User: Which surface of the target does this minibinder cover? The target is a DUF732 domain-containing protein from Rhodococcus hoagii, possibly just one domain of it.

Target: MALSSDPGALDDAGVACVDALKARYPGDRSPLLRDYTTAVEGSNYATRGYVDVLAVGGMNRYRIVCTTTVSGSDYTSTVSEAEQVPYVVEPEPTYSSQPPPTRNQADVRDAEIAFRAGLVRIDFPGRDNPDLMRRAKNVCRQLDNGDSLTSVGETLRERNPDWSTRQAGQFAGIAIGAFCQEHRGLLPG

Starting binder: MSEEQREQIKDYLRGRIRESFDPSDRRAAKIMLRLIERDPNISLETFKFLFMLQLRRERRLQR

This is the structural model for those sequences.
């Protein structure tokens, strides 16, 4: 069975994983999937990352794997692994009043800031939606896998039917500029 | 709640604002983040109760 690696399919698997996490951590646990990636692994999608849940003592964090199967257009996910790990608070940027972050943390924060700034600069519709950052990283993943910019644009419009061709192009350009500048040569102009 | 718990909850709420697929969830998280920043003595139990109510309110307003 051959599964698609297009960003839309990977996003659908991620959404299915969130649904499975809500079933596993119900009620007032309020699970939040964070810092995850989805890839094709064998005949399934695997989503690997972390889930944060509310608990009696505050926050619990689990390293998780979701396994997602596809039947027609239906994505069904299960949590196949969950291991509790320490909760780590991400540092907030403060101007010149804190020790410098590690190089990897600084690179990630700079890219995310650039992406949000790009969306603000053009007043992109729904720009405060954090799903857009994940979709932007998916643009880069699709390009890293050898897909054309045309395929990226088609995926963006299929998953965001309210977007015009211009808006999909603007989004892809901002995503490439923020997260995968090595692909800048693919952009028109 | 303890300072450690408070910082964890704030980080979690920031994560919800960035990463949640649900717009009502993100709006509720923004409101709760402002609340916890203004009330350093809020208990964890009161926070959980108020967050649940805020989520219900935001979901009703989404219609």
């Amino acid at each position: 069975m051959a599964l698609s690696s297009d960003p839309g399919a990977l996003d659908d698997a991620g959404v299915a994983c969130v649904d499975a996490l809500k079933a596993r951590y119900p009620g007032d646990r309020s699970p939040l999937l964070r810092d995850y990636t989805t890839a094709v692994e064998g005949s399934n999608y695997a989503t690997r990352g972390y889930v944060d849940v509310l608990a009696v003592g505050g926050m619990n964090r689990y390293r998780i794997v979701c396994t997602t199967t596809v039947s027609g257009s239906d994505y069904t996910s299960t949590v196949s692994e969950a291991e509790q790990v320490p909760y780590v608070v991400e540092p907030e940027p403060t101007y010149s009043s804190q020790p410098p972050p590690t190089r990897n943390q600084a690179d990630v924060r700079d890219a995310e800031i650039a992406f949000r700034a790009g969306l603000v600069r053009i007043d992109f519709p729904g720009r405060d939606n954090p799903d857009l950052m994940r979709r932007a990283k998916n643009v880069c993943r699709q390009l890293d896998n050898g897909d054309s910019l045309t395929s990226v644009g088609e995926t963006l419009r299929e998953r965001n039917p309210d977007w015009s061709t211009r808006q999909a192009g603007q989004f892809a350009g901002i995503a490439i500029g923020a997260f995968c500048q090595e692909h800048r040569g693919l952009l028109p102009g | 709640m303890s300072e450690e718990q408070r910082e964890q909850i704030k980080d979690y709420l920031r994560g919800r604002i960035r990463e949640s697929f649900d717009p009502s969830d993100r709006r509720a998280a923004k409101i709760m983040l402002r609340l916890i920043e203004r009330d350093p003595n809020i208990s964890l139990e009161t926070f959980k109760f108020l967050f649940m109510l805020q989520l219900r309110r935001e979901r009703r307003l989404q219609r």

Expert: It lies across strands bearing the target's Leu32, Arg34, Leu54 and Met59, reaching a loop around Tyr87 and a helix around Val15. The binder's first helix supplies most of the contact. Every structure and binding effect here comes from computation, with no measurement behind it.

User: The starting binder is our working design. What happens with Y12K, R16K and L55Y together?

Expert: The candidate ranks far lower and is dropped. In the binder's first helix, Tyr12 rests against target Leu32, Asp52, Leu54 and Met59, and both it and Arg16 hydrogen-bond to the backbone of target Ser30. Binder Leu55, in the third helix, only grazes Ser30. The candidate cannot be placed reliably, so its contacts are unknown and no single edit takes the blame.

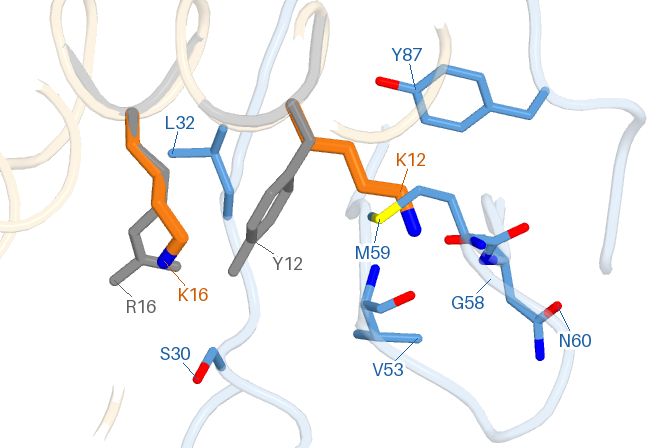
Y12K and R16K overlaid on the earlier pose near target Ser30, Leu32 and Met59, with old side chains gray, new ones orange and target residues blue. Here and below, any dashes link polar atoms that lie close in one sampled model; the text follows the consensus of the predictions, so the two can differ.

User: What about Q8M?

Expert: It brings a large predicted loss, so Gln8 stays. This first-helix residue lies against target Met59 and Tyr87, and its backbone hydrogen-bonds to Tyr87. With methionine, no dependable binding arrangement emerges. The polar amide may matter, but the contacts do not show why.

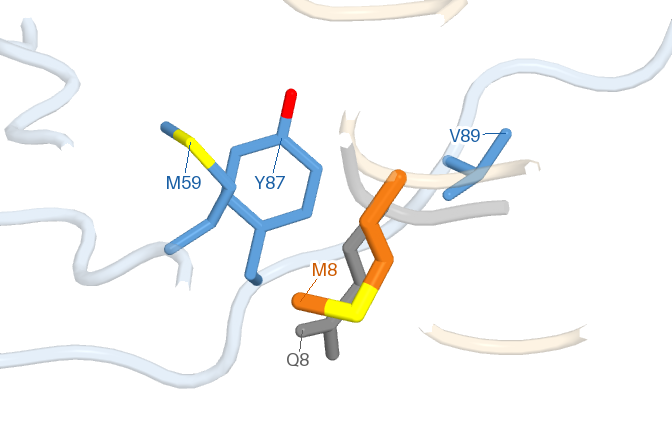
Q8M beside target Met59, Tyr87 and Val89.

User: And Y12E, E19K and F21W?

Expert: Computed binding goes down sharply, and the working design is unchanged. Besides Tyr12, the edits replace binder Glu19, which skims target Leu32 and Leu33, and Phe21, a loop residue resting on target Val15 and Val18. A charge at position 12 may suit its largely nonpolar surroundings poorly, but the edits are not separated and the candidate's placement is uncertain.

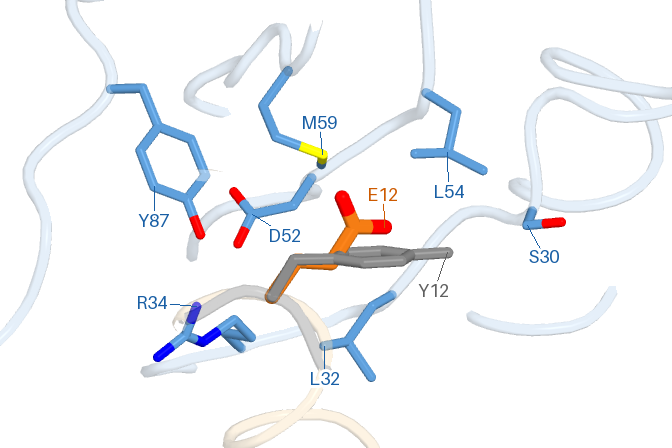
Y12E overlaid on the earlier pose among target Leu32, Asp52, Leu54 and Met59.

User: How does K48R fare?

Expert: It comes out ahead in the prediction and becomes the working design. Lys48, in the binder's third helix, hardly reaches target Ala55 and Val56. Arginine lies against both and Leu54, and hydrogen-bonds to the backbones of target Gly27 and Ala55. Its broad guanidinium group is a good donor to backbone carbonyls, which plausibly explains the gain. The binder shifts, and its Phe21 leaves target Val18.

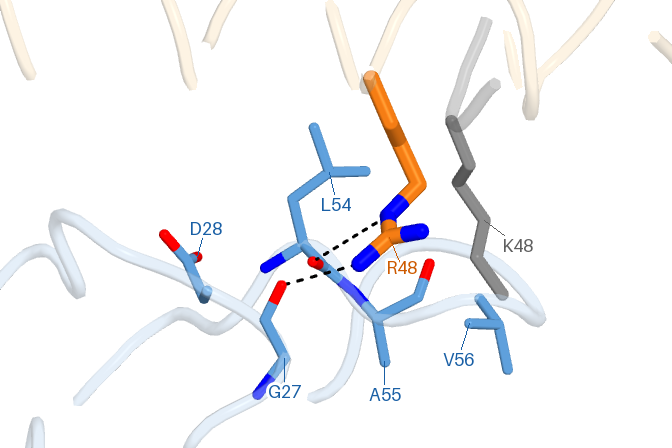
K48R with target Gly27, Asp28, Leu54, Ala55 and Val56.

User: What does Y12N do?

Expert: It ranks higher and is carried forward. Binder Asn12 keeps contact with target Met59 and a backbone hydrogen bond to Tyr87, but gives up tyrosine's bonds to target Asp28 and Ser30 and its packing against Leu32, Asp52 and Leu54. As the binder moves, its Arg16 forms a salt bridge with target Asp28, and its Phe21 settles on target Gly14 and Val18. The benefit may come from this repositioning.

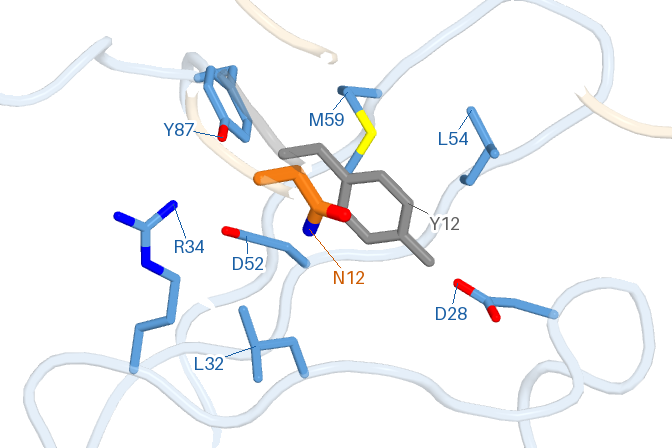
Y12N amid target Asp28, Leu32, Leu54, Met59 and Tyr87.

User: And G15A?

Expert: The candidate is inferior by the score, so glycine remains. Gly15, in the binder's first helix, just brushes target Leu32 and Arg34. Alanine presses against Arg34 and the binder moves, suggesting little room for even a methyl group.

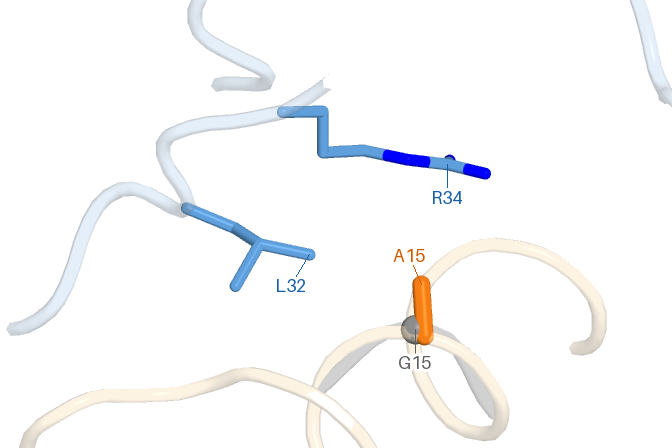
G15A near target Leu32 and Arg34, with the old binder overlaid on the new pose.

User: What follows from M52A?

Expert: The ranking is about level, and the edit is not adopted. Met52, in the binder's third helix, only grazes target Arg29, and alanine makes no lasting contact. Although the pose shifts, this side chain appears to contribute little.

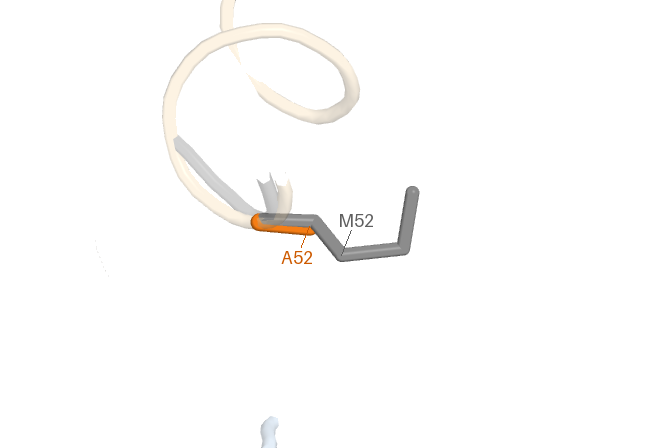
M52A with the old binder overlaid on the new pose and no target residue near enough to draw.

User: How about R16T?

Expert: Computed binding drops steeply, and the candidate is set aside. Binder Arg16 pairs with target Asp28, hydrogen-bonds to the Ser30 backbone and leans on Leu32. With the much shorter threonine, there is no trustworthy pose. This working design, with Asn12, may depend on arginine to hold that patch.

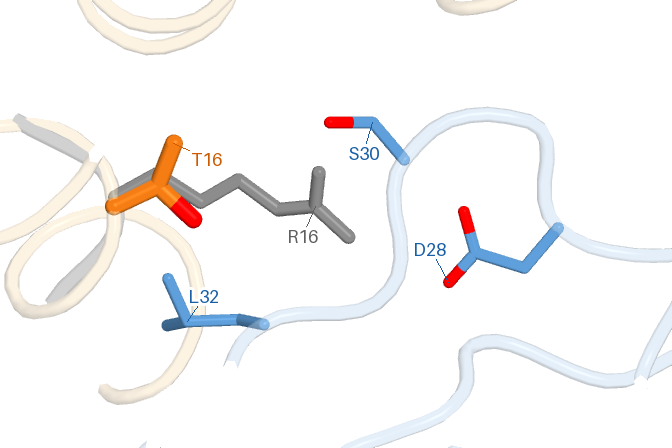
R16T overlaid on the earlier pose beside target Asp28, Ser30 and Leu32.

User: What about E7A, N12Y and R16T together?

Expert: They give a large predicted gain, and all three enter the working design. Binder Tyr12 again hydrogen-bonds to the backbone of target Ser30 and lies against Leu32, while Thr16 only brushes those residues. Position 7, also in the binder's first helix, skims target Val89 before and after. Elsewhere, binder Asp22 gains a salt bridge with target Lys22.

One reading is that tyrosine takes over the patch arginine held, making threonine tolerable. No edit can claim the gain alone, but the fate of R16T clearly depends on its company.

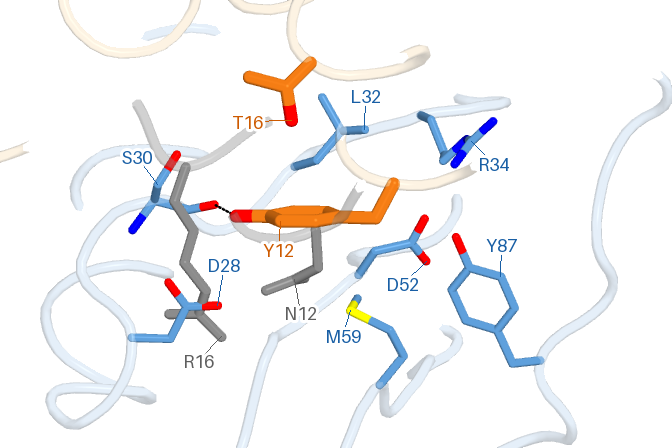
N12Y and R16T with target Asp28, Ser30, Leu32, Met59 and Tyr87.

User: What does L44A do?

Expert: It comes out far behind in the prediction, so leucine stays. Leu44, in the binder's third helix, covers target loop residues Gly57 and Gly58, whereas alanine merely grazes Val56. The binder shifts, gaining contacts through its Gln5 and Gln8 but parting its Ile9 from target Leu54. Glycines leave backbone exposed, and alanine is probably too small to cover it.

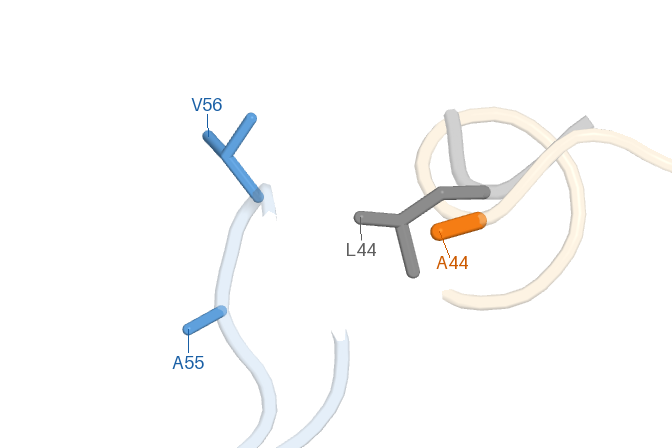
L44A near target Ala55 and Val56, with the old binder overlaid on the new pose.

User: And D25E?

Expert: It is far inferior by the score and is discarded. Asp25, in the binder's second helix, hydrogen-bonds to target Ser30, while glutamate pairs with target Lys22 instead. The shifted binder gains some contacts, including a salt bridge from its Arg48 to target Asp28, but its Ile9, Phe21 and Arg48 each lose some packing. The charge is unchanged, so the extra length seems to draw the binder into a poorer fit.

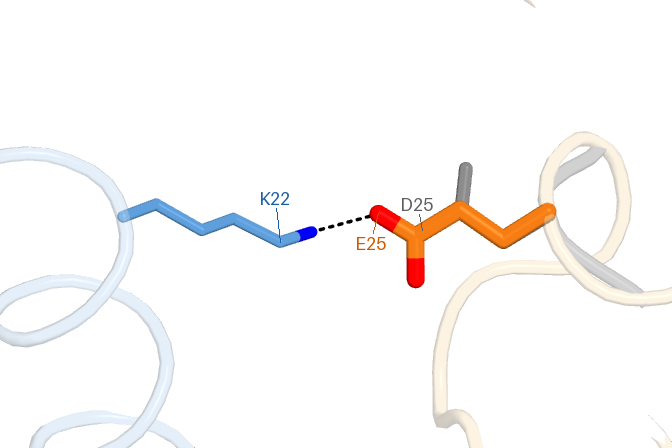
D25E beside target Lys22, with the old binder overlaid on the new pose.

User: How do E19H, R27I and R48F fare?

Expert: The candidate ranks lower and is not kept. Binder Phe48 still lies against target Leu54, Ala55 and Val56 but cannot hydrogen-bond to Ala55. Binder His19 only skims target Leu32, and Ile27 brushes target Arg109, where Arg27 had no stable contact. Binder Gln5 also loses its bond to target Gly57. The missing hydrogen bonds may matter, though the edits cannot be judged separately.

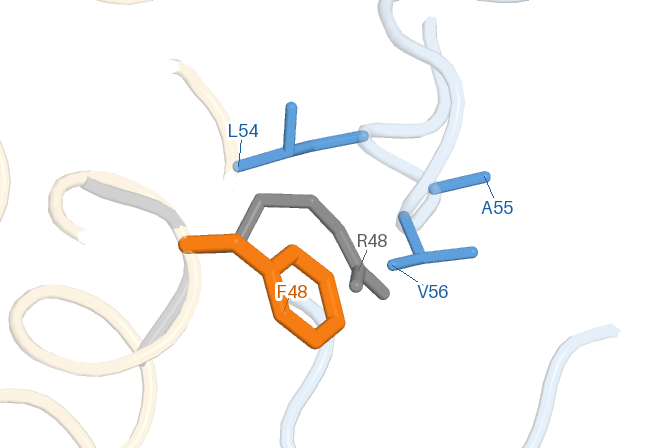
R48F against target Leu54, Ala55 and Val56, with the old binder overlaid on the new pose.

User: What about Y12V, R59E and Q62N?

Expert: Computed binding falls a long way, so none is retained. Binder Val12 touches target Leu32, Asp52, Met59 and Tyr87 but lacks tyrosine's hydrogen bonds. In the binder's third helix, Glu59 removes a positive charge near target Lys22 without finding a partner, and position 62 makes no steady contact either way. Binder Asp25 also loses its bond to target Ser30. A loosened hold on Ser30 is one possible cause.

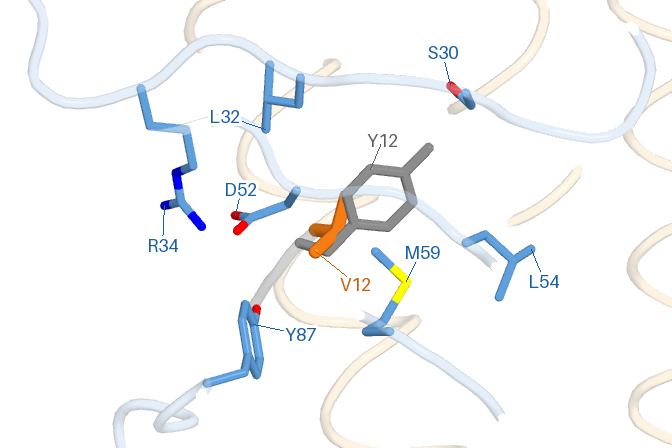
Y12V among target Ser30, Leu32, Asp52, Met59 and Tyr87.

User: And F21W, P23E and F47W?

Expert: The result is a large predicted loss, leaving the working design as it is. Binder Trp21 keeps target Gly14 and Val15 but trades Val18 and Tyr36 for the target's Asp11 and Arg134. Binder Trp47 rests on target Leu54 as phenylalanine does, and position 23, in the second helix, has no lasting contact in either form. The binder's Ile9 and Arg48 leave target Leu54, and its Asp25 loses the bond to Ser30. Bulkier rings may displace the binder, though losing proline could also alter its shape.

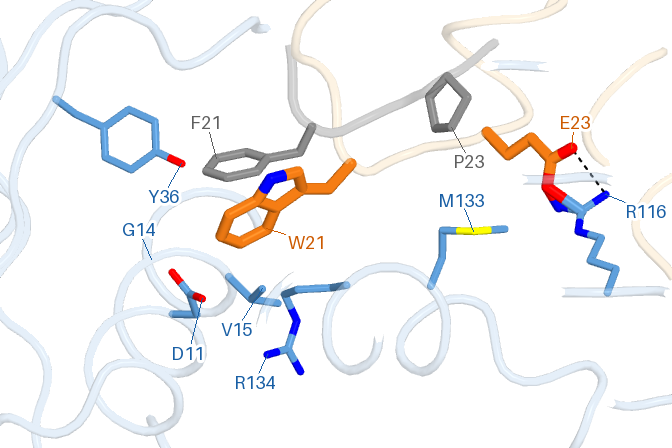
F21W and P23E with target Asp11, Gly14, Val15, Tyr36 and Arg134.

User: What happens with R48M?

Expert: It comes out behind in the prediction, so arginine stays. Methionine preserves the packing against target Leu54, Ala55 and Val56 but loses the hydrogen bond to the Ala55 backbone, and binder Leu44 slips off target Gly58. This lone edit suggests that arginine's polar tip adds something beyond packing.

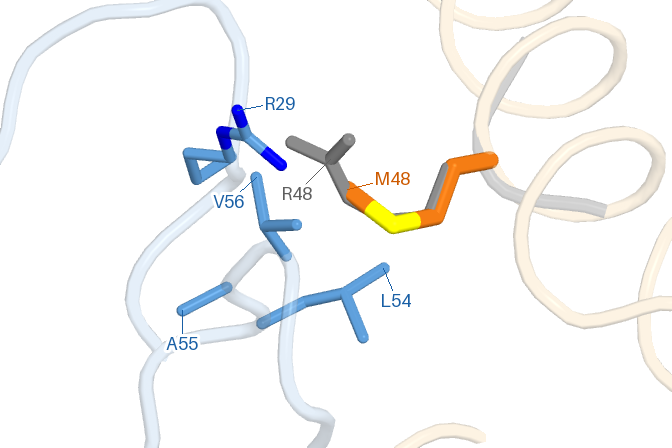
R48M near target Arg29, Leu54, Ala55 and Val56, with the old binder overlaid on the new pose.

User: Which design ranks highest overall?

Expert: The one carrying E7A, R16T and K48R, with position 12 back to tyrosine. It ranks far above the start, and its interface is predicted with confidence.

Final binder: MSEEQRAQIKDYLRGTIRESFDPSDRRAAKIMLRLIERDPNISLETFRFLFMLQLRRERRLQR

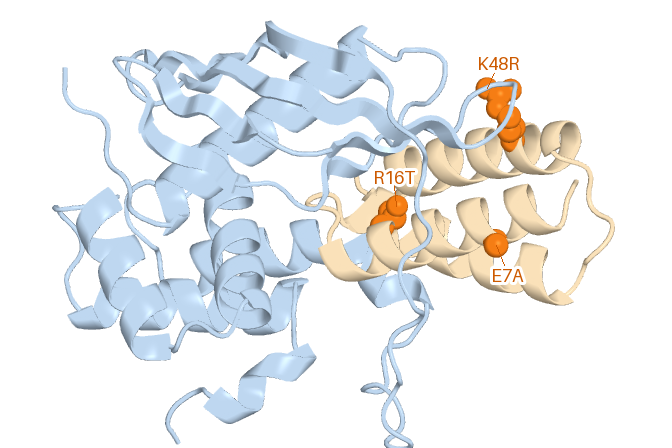
The whole final complex, with the target pale blue, the binder pale orange and the side chains changed by E7A, R16T and K48R as orange spheres.

User: What does this target want from a binder?

Expert: In the binder's first helix, the predictions favor Gln8 against target Met59 and Tyr87, and tiny Gly15 beside target Arg34. They also favor a side chain that reaches target Leu32 and the Ser30 backbone. Tyr12 does this in the best design, while Asn12 is favored only with Arg16 present. Binder Asp11 and Arg18 form salt bridges with target Arg34 and Glu90 respectively, though no edit tests them.

In the third helix, they favor Leu44 over the target's glycine loop, and Arg48 for packing combined with a backbone hydrogen bond. Nonpolar Ile9, Phe47 and Phe51 of the binder gather around target Leu54. Binder Phe21 covers the target's helix, and short Asp25 suits target Ser30.

The predictions disfavor methionine at binder position 8, alanine at 15 or 44, glutamate at 25 and a purely nonpolar residue at 48. Charged residues or valine at 12 and tryptophan at 21 also look unfavorable, although that evidence comes only from combined edits.